# Side-Chain Swaps in a Minibinder Against a DUF1349 Protein

The starting design was a 64-residue minibinder with three helices, set against strands and loops of a DUF1349 domain-containing protein from Flavobacteriia. All structures were computed, and every change in binding reflects a model's assessment of a predicted interface, not a measurement.

Target sequence: MLAFILFTFKCYSQSGVVVPRGTIGSFDVPNGTYLKDVDNEYLPYVGTWKAIKDNKEFTFVFQVFYEHLHTYPNGDYYYQDELKAKYEVKDITTGIVLFTTMSAVNYDDFLISALSTPYEGGRLDFYFCDIAHCYNTMTFSLIRIPGSTIQLKYGIFSFGDWWSPEDCPAYPERTDVPVPIPRTWVIYNKQ

Starting design: MDFILKEINKKLFDGEELTKEEIEKYIKRAEKVMEKSSSSNGPNNAEIKAVFDMYHQLKRMSKQ

The two are predicted to dock like this:
């Protein structure tokens, strides 16, 4: 008697519905939905960008992770396009690299992520969870400059919630925690 | 969920005060997202972490 290997076919071979990202939330989409950057709204932010502040060179390298699979613990899933970045901070006088994630390759190694899509006017909000420095959380914005494809305005920096020094014994004061991105308004230039 | 974060962040940047009803609505939405995403094992699920941060902000605002 042949043992039935019942392949329960999930509908992996069926096309999921393509929906523009930023028009609905990912919470209640049908399984297999692709939340796509259909209008290439991330394209103006892609690439290598540098800013200079306080004798430091700050670098972002942005790329899009296309059609990335997200799963919930209950087995629900969706795909989406995501703009993420790796970064570096270099002392200009010495050339010493102070902080870097430039070796990042995998999706999970990119610690800076766009929140949704740009607002009208070209503002895009970002979330940064610095797992190397007590999971310190920060938000910021990159804002397109009208008529420019080679400059972005960086600002609207904020810390996320503070957690106790007990959770961060290496940095007994929050002011000791490294902040490897600018805390002020600056201009980033495309390389 | 990423859409609700964008909506809240825009209002706060524009200096809008959230109404009590809006705060409670957003809290309930955040709770549903966190419940559905209750796996603690996603190290770089930035959108879920952003929802946690926003939830705590909303809870503080609701106590004022």
């Amino acid at each position: 008697m042949l043992a039935f290997i019942l392949f329960t076919f999930k509908c992996y071979s069926q096309s999921g519905v393509v929906v523009p990202r930023g028009t609905i939330g990912s919470f209640d989409v049908p399984n297999g939905t692709y939340l796509k950057d259909v209008d290439n709204e991330y394209l103006p932010y892609v690439g290598t960008w540098k800013a200079i502040k306080d004798n430091k060179e700050f670098t972002f390298v942005f790329q899009v992770f296309y059609e990335h699979l997200h799963t919930y613990p209950n087995g629900d899933y969706y795909y989406q396009d995501e703009l993420k970045a790796k970064y570096e901070v270099k002392d200009i006088t010495t050339g010493i690299v102070l902080f870097t994630t430039m070796s990042a390759v995998n999706y999970d190694d990119f610690l800076i992520s766009a929140l949704s899509t740009p607002y009208e006017g070209g503002r895009l909000d970002f979330y940064f969870c610095d797992i190397a420095h007590c999971y310190n959380t920060m938000t910021f914005s990159l804002i397109r400059i009208p008529g420019s494809t080679i400059q972005l305005k960086y600002g609207i920096f904020s810390f996320g919630d503070w957690w106790s020094p007990e959770d961060c014994p290496a940095y007994p004061e929050r002011t000791d925690v490294p902040v490897p991105i600018p805390r002020t308004w600056v201009i980033y230039n495309k390389q | 969920m990423d859409f609700i974060l964008k909506e809240i962040n825009k209002k706060l940047f524009d200096g809008e005060e959230l109404t009590k009803e809006e705060i409670e609505k957003y809290i309930k939405r955040a709770e549903k997202v966190m419940e559905k995403s209750s796996s603690s094992n996603g190290p770089n699920n930035a959108e879920i972490k952003a929802v946690f941060d926003m939830y705590h902000q909303l809870k503080r605002m609701s106590k004022q």

The binder's first helix lay along the target's Ser116 to Tyr119 loop and reached Ile156. Its second helix rested on the target's Phe27. The third crossed the target's Tyr127 and formed salt bridges with Arg21 and Asp161. Each variant was made from, and compared with, the best design up to that point, called the parent sequence.

## Variant 1: F3K

Phe3, in the binder's first helix, packed against the target's Gly22 and Thr23. Replacing it with lysine was predicted to be beneficial, and the swap was kept.

Lys3 only grazed those residues, while the binder's Asp2 settled against the target's Ile24 and Gly25, near Asp28. A flexible, polar side chain may have suited this loop better than a bulky ring.

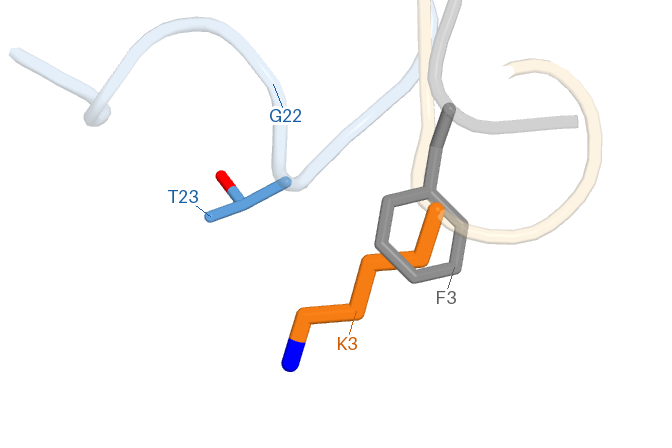
F3K beside the target's Gly22 and Thr23, with the old binder overlaid on the new pose, the old side chain gray, the new one orange and target residues blue. Dashes in these pictures mark polar contacts in a single prediction; only those that persist from model to model count as bonds in the text.

## Variant 2: F13H and R29K

The binder's Phe13 packed on the target's Leu115, Asp125, Thr139 and Ile156. Arg29, in the second helix, touched the target's Phe27 and paired with Asp28. Together, the swaps were predicted to be neutral, so the parent sequence stood.

The binder adopted a different pose, with His13 against the target's Ile131 and hydrogen-bonded to Tyr135, and Lys29 without a lasting partner. New contacts may have offset those lost.

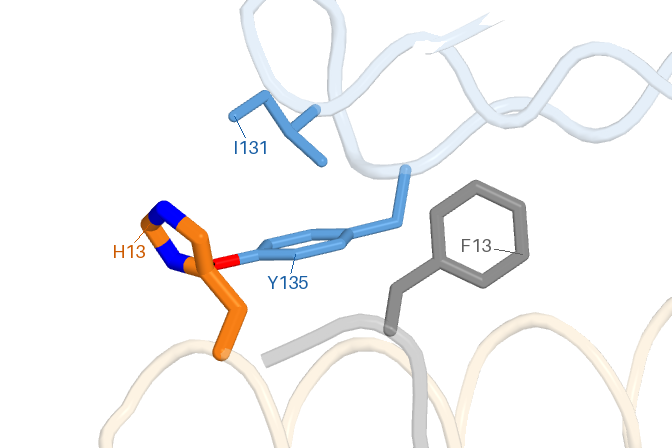
F13H with the target's Ile131 and Tyr135, the old binder overlaid on the new pose.

## Variant 3: P43Q, K49G and H56A

Pro43, in the loop before the binder's third helix, touched the target's Ile131. Within that helix, Lys49 lay on the target's Tyr127 and His56 on Asp161. The variant was superior by the score, and all three swaps were carried forward.

Gln43 still packed on Ile131, whereas Gly49 and Ala56 made only faint contact. The binder gained hydrogen bonds from the Asn41 backbone to the target's Tyr127 and from Asp53 to Thr137. Smaller side chains perhaps let the helix seat better, although no single swap could be credited.

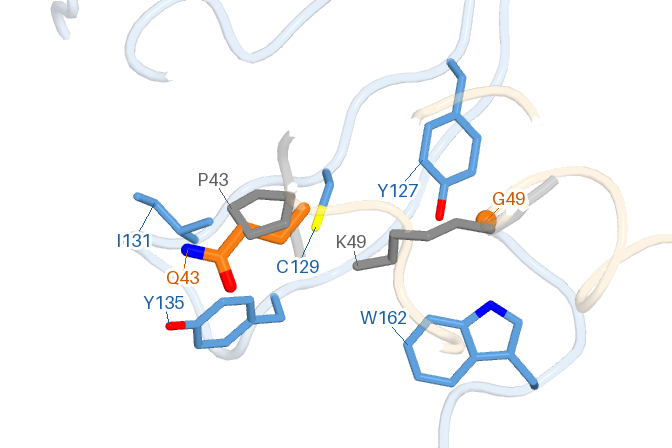
P43Q and K49G among the target's Tyr127, Cys129, Ile131, Tyr135 and Trp162.

## Variant 4: D2N, K10R and S37A

The binder's Asp2 lay on the target's Ile24 and Gly25, close to the like-charged Asp28. Lys10 packed on the target's Tyr119 near Arg123, and Ser37 brushed Pro73. This combination was expected to hurt and was discarded.

Asn2 hydrogen-bonded to the target's backbone at Gly22 and Gly25, Arg10 stayed on Tyr119, and Ala37 had no regular contact. Meanwhile, the binder's Met1 left the target's Leu115, and Asn9 lost its hydrogen bonds to Tyr119 and Asp125. Those losses may have outweighed the gains.

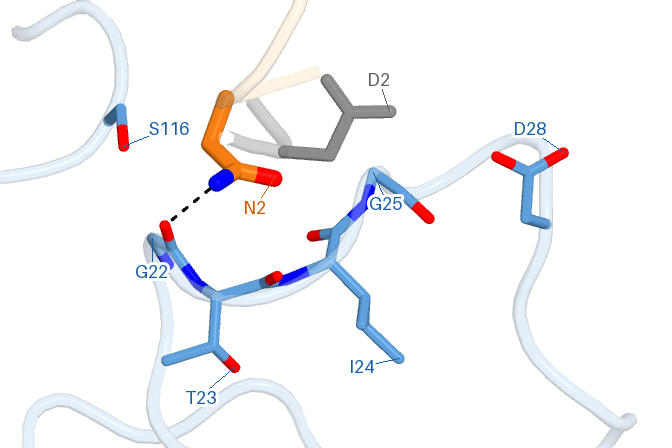
D2N near the target's Gly22 to Gly25 segment, Asp28 and Ser116.

## Variant 5: K10R

Here the only swap was at the binder's Lys10, which rested on the target's Tyr119 near the positive Arg123. The predicted effect was neutral, and lysine was retained.

Arg10 packed on the same ring, suggesting that either long side chain could serve. Neither this swap nor its tyrosine contact readily explained the previous variant's decline.

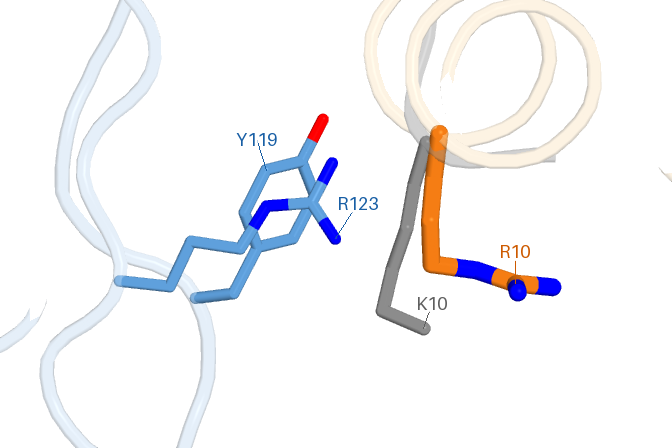
K10R beside the target's Tyr119 and Arg123.

## Variant 6: D2N

The binder's Asp2, against the target's Ile24 and Gly25, was changed alone to its uncharged counterpart. The result was far inferior by the score and was rejected.

The pose shifted, leaving Asn2 without a stable contact. As in variant 4, the binder's Met1 and Asn9 lost their hold on the target. Aspartate may have helped position the start of the chain, despite the negative charge nearby.

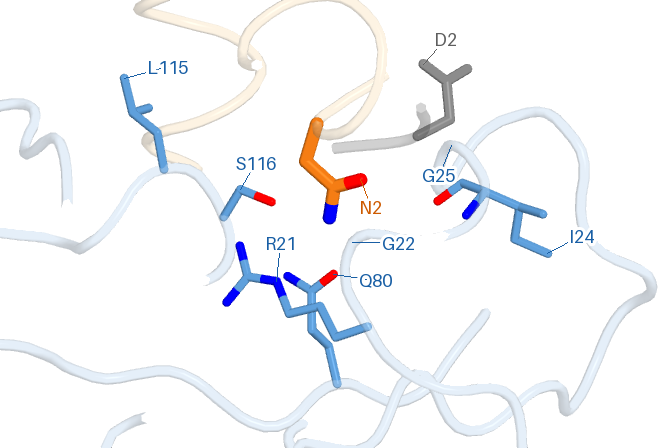
D2N with the target's Arg21, Gly22, Ile24, Gly25, Gln80, Leu115 and Ser116, the old binder overlaid on the new pose.

## Variant 7: K6M and N44K

The binder's Lys6 packed on the target's Ser116 and Tyr119 and hydrogen-bonded to Thr117 and Tyr119. Asn44, in a binder loop, lightly touched the target's His70, Tyr107 and Asp108. The pair was expected to help, and this variant became the parent sequence.

Met6 preserved the packing without the hydrogen bonds, and Lys44 formed a salt bridge with Asp108. The binder's Gln43 also bonded to the Asp108 backbone, and Asn45 to His70. A better-anchored loop and an uncharged side chain on the tyrosine were both plausible contributors.

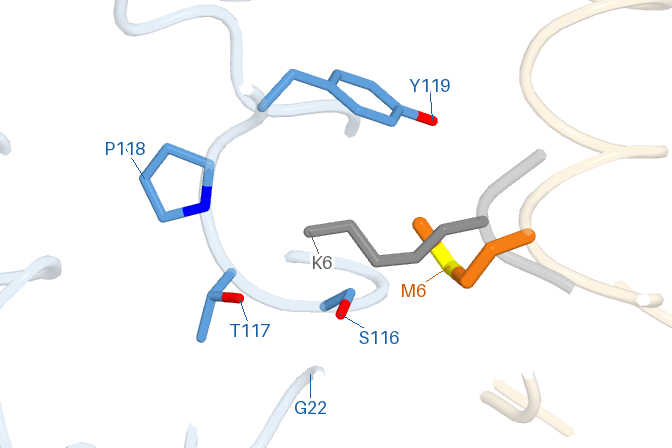
K6M beside the target's Gly22 and Ser116 to Tyr119 loop.

## Variant 8: D14W, S40V and A46F

The binder's Asp14 formed a salt bridge with the target's Arg123, Ser40 had no consistent partner, and Ala46 sat on the target's Tyr127. Enlarging all three was predicted to be strongly deleterious, and none of the swaps was kept.

No reliable pose emerged. Removing a charge pair or crowding Tyr127 could each have been responsible.

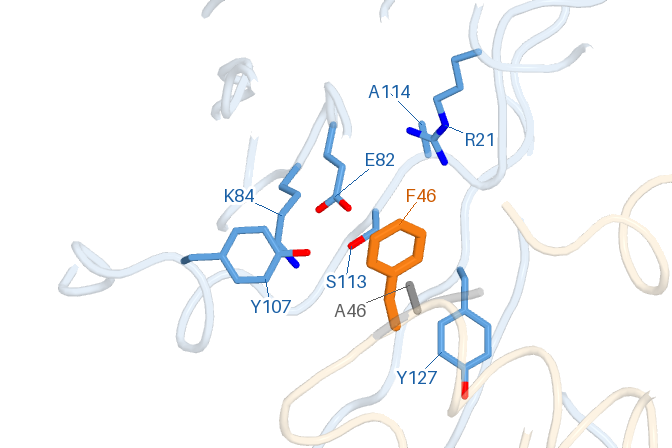
A46F amid the target's Arg21, Glu82, Lys84, Tyr107, Ser113, Ala114 and Tyr127.

## Variant 9: M1L, F52Y and R60Q

Met1 of the binder packed on the target's Leu115. In the third helix, Phe52 made no sustained contact, while Arg60 paired with the target's Asp161. By the score, the variant was much inferior, leaving the parent sequence unchanged.

Leu1 merely skimmed the target's Gly25, and neither Tyr52 nor Gln60 engaged the target. The lost nonpolar contact and the lost salt bridge were likely costs, but could not be separated.

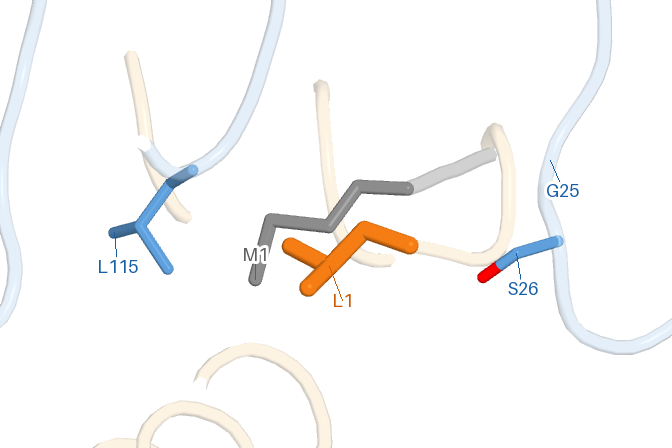
M1L near the target's Gly25, Ser26 and Leu115.

## Variant 10: D2N

In the current parent sequence, the binder's Asp2 remained near the target's Asp28 but no longer packed on Ile24 or Gly25. Asparagine in this setting was expected to hurt badly and was not adopted.

Asn2 hydrogen-bonded to Asp28, replacing an apparent repulsion with an attraction. The contacts did not explain the outcome, a warning against judging a swap by one pair of charges.

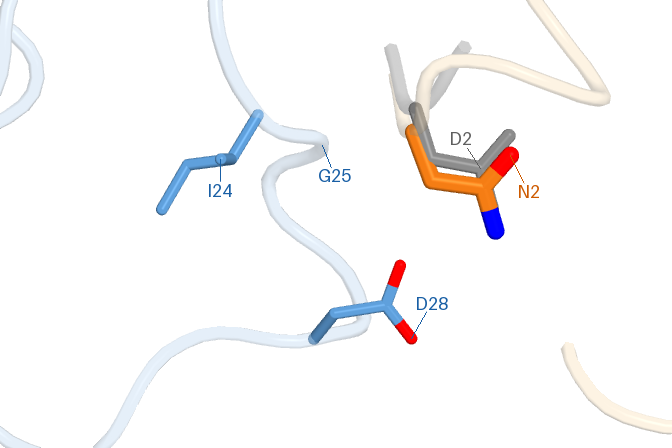
D2N beside the target's Ile24, Gly25 and Asp28.

## Variant 11: A46R

Ala46, in the binder's third helix, presented a methyl group to the target's Tyr127. Arginine there was predicted to be highly deleterious, so alanine stayed.

The model could not place the binder with confidence. Since the variant carrying Phe46 had behaved similarly, limited space was a reasonable inference, although only arginine was tested alone.

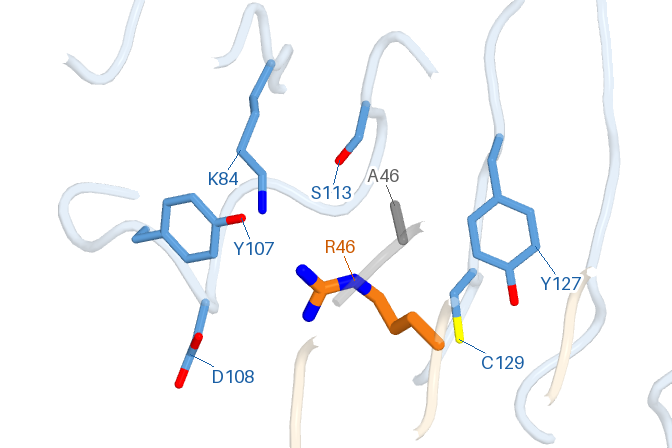
A46R overlaid on the earlier pose, with the target's Lys84, Tyr107, Asp108, Ser113, Tyr127 and Cys129.

## Variant 12: R29I, K32M and D53Y

The binder's Arg29 paired with the target's Asp28, and Lys32 had no firm contact. Asp53 hydrogen-bonded to the target's Thr137 and touched Gly160. These swaps proved far inferior by the score and were dropped.

Ile29 lost contact, and Met32 just reached the target's Phe27. Tyr53 spread over the target's Thr137, Thr139 and Gly160 and bonded to Ser158. The added packing apparently could not repay the lost polar interactions, which included binder Asn9 with target Asp125 and binder Gln43 with target Asp108.

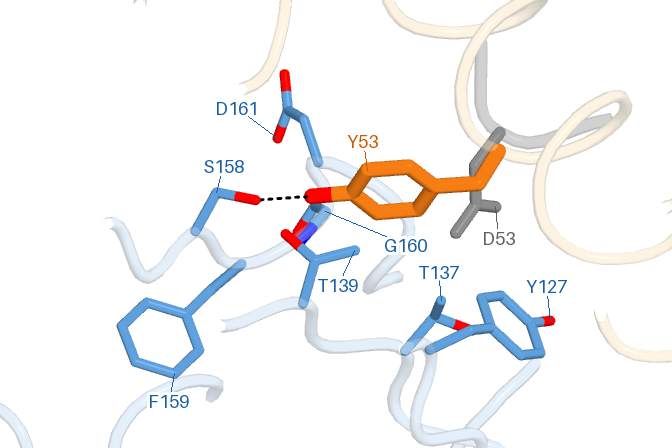
D53Y with the target's Tyr127, Thr137, Thr139 and Ser158 to Asp161 segment.

## Variant 13: K10R

The binder's Lys10, still on the target's Tyr119 and near Arg123, was changed to arginine in the current background. The score was essentially unchanged, and the parent sequence remained.

Arg10 again lay on the tyrosine, consistent with packing that either residue could supply.

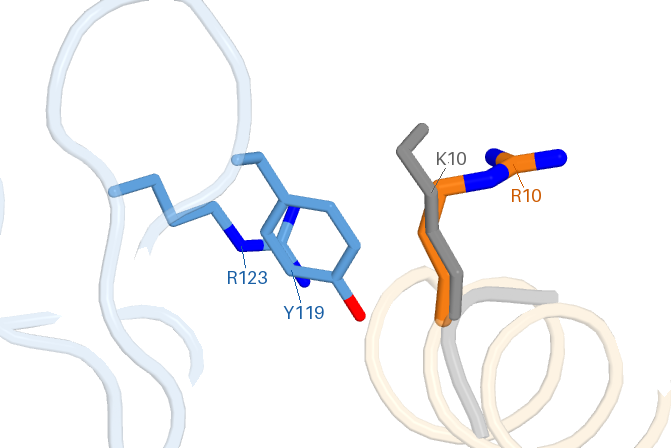
K10R next to the target's Tyr119 and Arg123.

## Variant 14: M6S and Q43K

The binder's Met6 covered the target's Ser116 and Tyr119, while Gln43 touched Ile131 and Asp108 and bonded to the latter's backbone. Swapping both was expected to hurt severely, and the variant was set aside.

Ser6 made only a backbone hydrogen bond to Tyr119. Lys43 grazed the target's Cys129 and Tyr135, and the binder's Lys44 lost its salt bridge to Asp108. Serine was probably too short to pack, and the loop seemed to have slipped; either could have mattered.

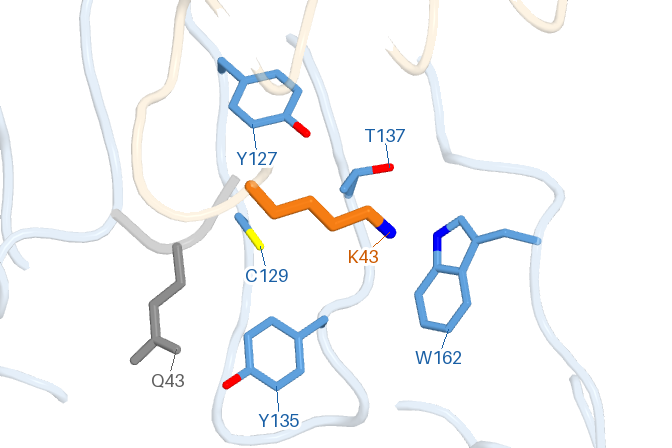
Q43K with the target's Tyr127, Cys129, Tyr135, Thr137 and Trp162, the old binder overlaid on the new pose.

## Variant 15: F13M

The binder's Phe13 occupied a patch formed by the target's Leu115, Asp125, Thr139, Phe140 and Ile156. Methionine was predicted to be beneficial and entered the parent sequence.

Met13 kept these contacts except Leu115, and the binder's Met6 gained a backbone hydrogen bond to the target's Tyr119. A flexible nonpolar chain may have fitted the patch more comfortably than a rigid ring.

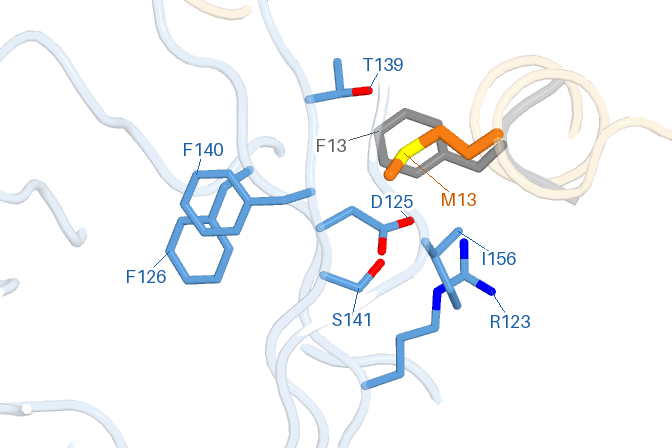
F13M against the target's Arg123, Asp125, Phe126, Thr139, Phe140, Ser141 and Ile156.

## Variant 16: M1L and K36M

The binder's Met1 touched the target's Leu115. Lys36, in the second helix, packed on the target's Phe27 and Tyr72, bonded to the Phe27 backbone and paired with Asp76. The two swaps were predicted to be strongly deleterious and were not kept.

The pose became uncertain. Methionine could mimic lysine's hydrocarbon stem but not its charged tip, offering one explanation. However, M1L had also been present in the much inferior variant 9 and was never tested alone.

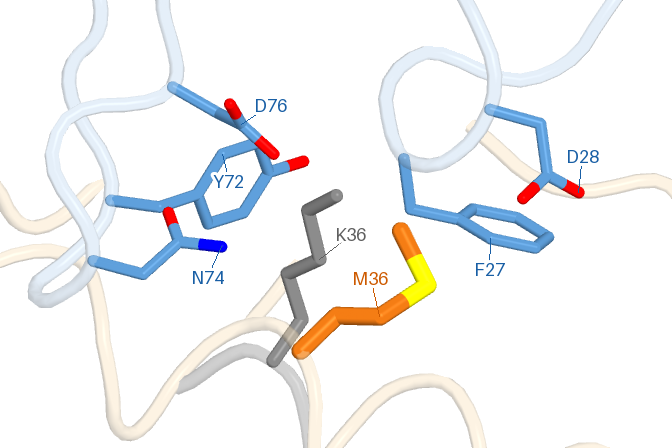
K36M overlaid on the earlier pose, with the target's Phe27, Asp28, Tyr72, Asn74 and Asp76.

## The final design

Variant 15 was the best overall, carrying F3K, K6M, F13M, P43Q, N44K, K49G and H56A. It was far superior to the starting design by the score, and its interface was predicted with confidence.

Final design: MDKILMEINKKLMDGEELTKEEIEKYIKRAEKVMEKSSSSNGQKNAEIGAVFDMYAQLKRMSKQ

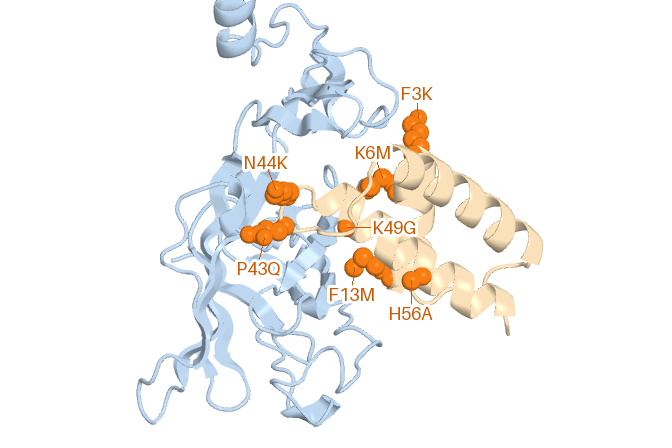
The final complex, with the target pale blue, the binder pale orange and side chains that differ from the start as orange spheres.

## What the target wants from a binder

Along the binder's first helix, the predictions favored long side chains: methionine at position 6 and lysine or arginine at 10 on the target's Tyr119, and methionine at 13 on the patch around Thr139 and Ile156. Position 3 preferred lysine to phenylalanine. Against the target's Tyr127, the favored design presented small alanines at 46 and 50.

Polar contacts surrounded this packing. The final model paired binder Asp14 with target Arg123, Lys36 with Asp76, and Glu47 with Arg21. Hydrogen bonds joined binder Asn9 to target Tyr119 and Asp125, Gln43 to Asp108, Asn45 to His70 and Tyr78, and Asp53 to Thr137. Lys44 arrived in a beneficial pair of swaps, though its salt bridge was absent from the final model.

The clearest things to avoid, according to the predictions, were asparagine in place of Asp2 and arginine, or probably any bulky residue, at 46. Evidence from combined swaps also argued, less firmly, for keeping the binder's Met1, a long side chain at 6, and the polar residues at 14, 36, 43, 53 and 60.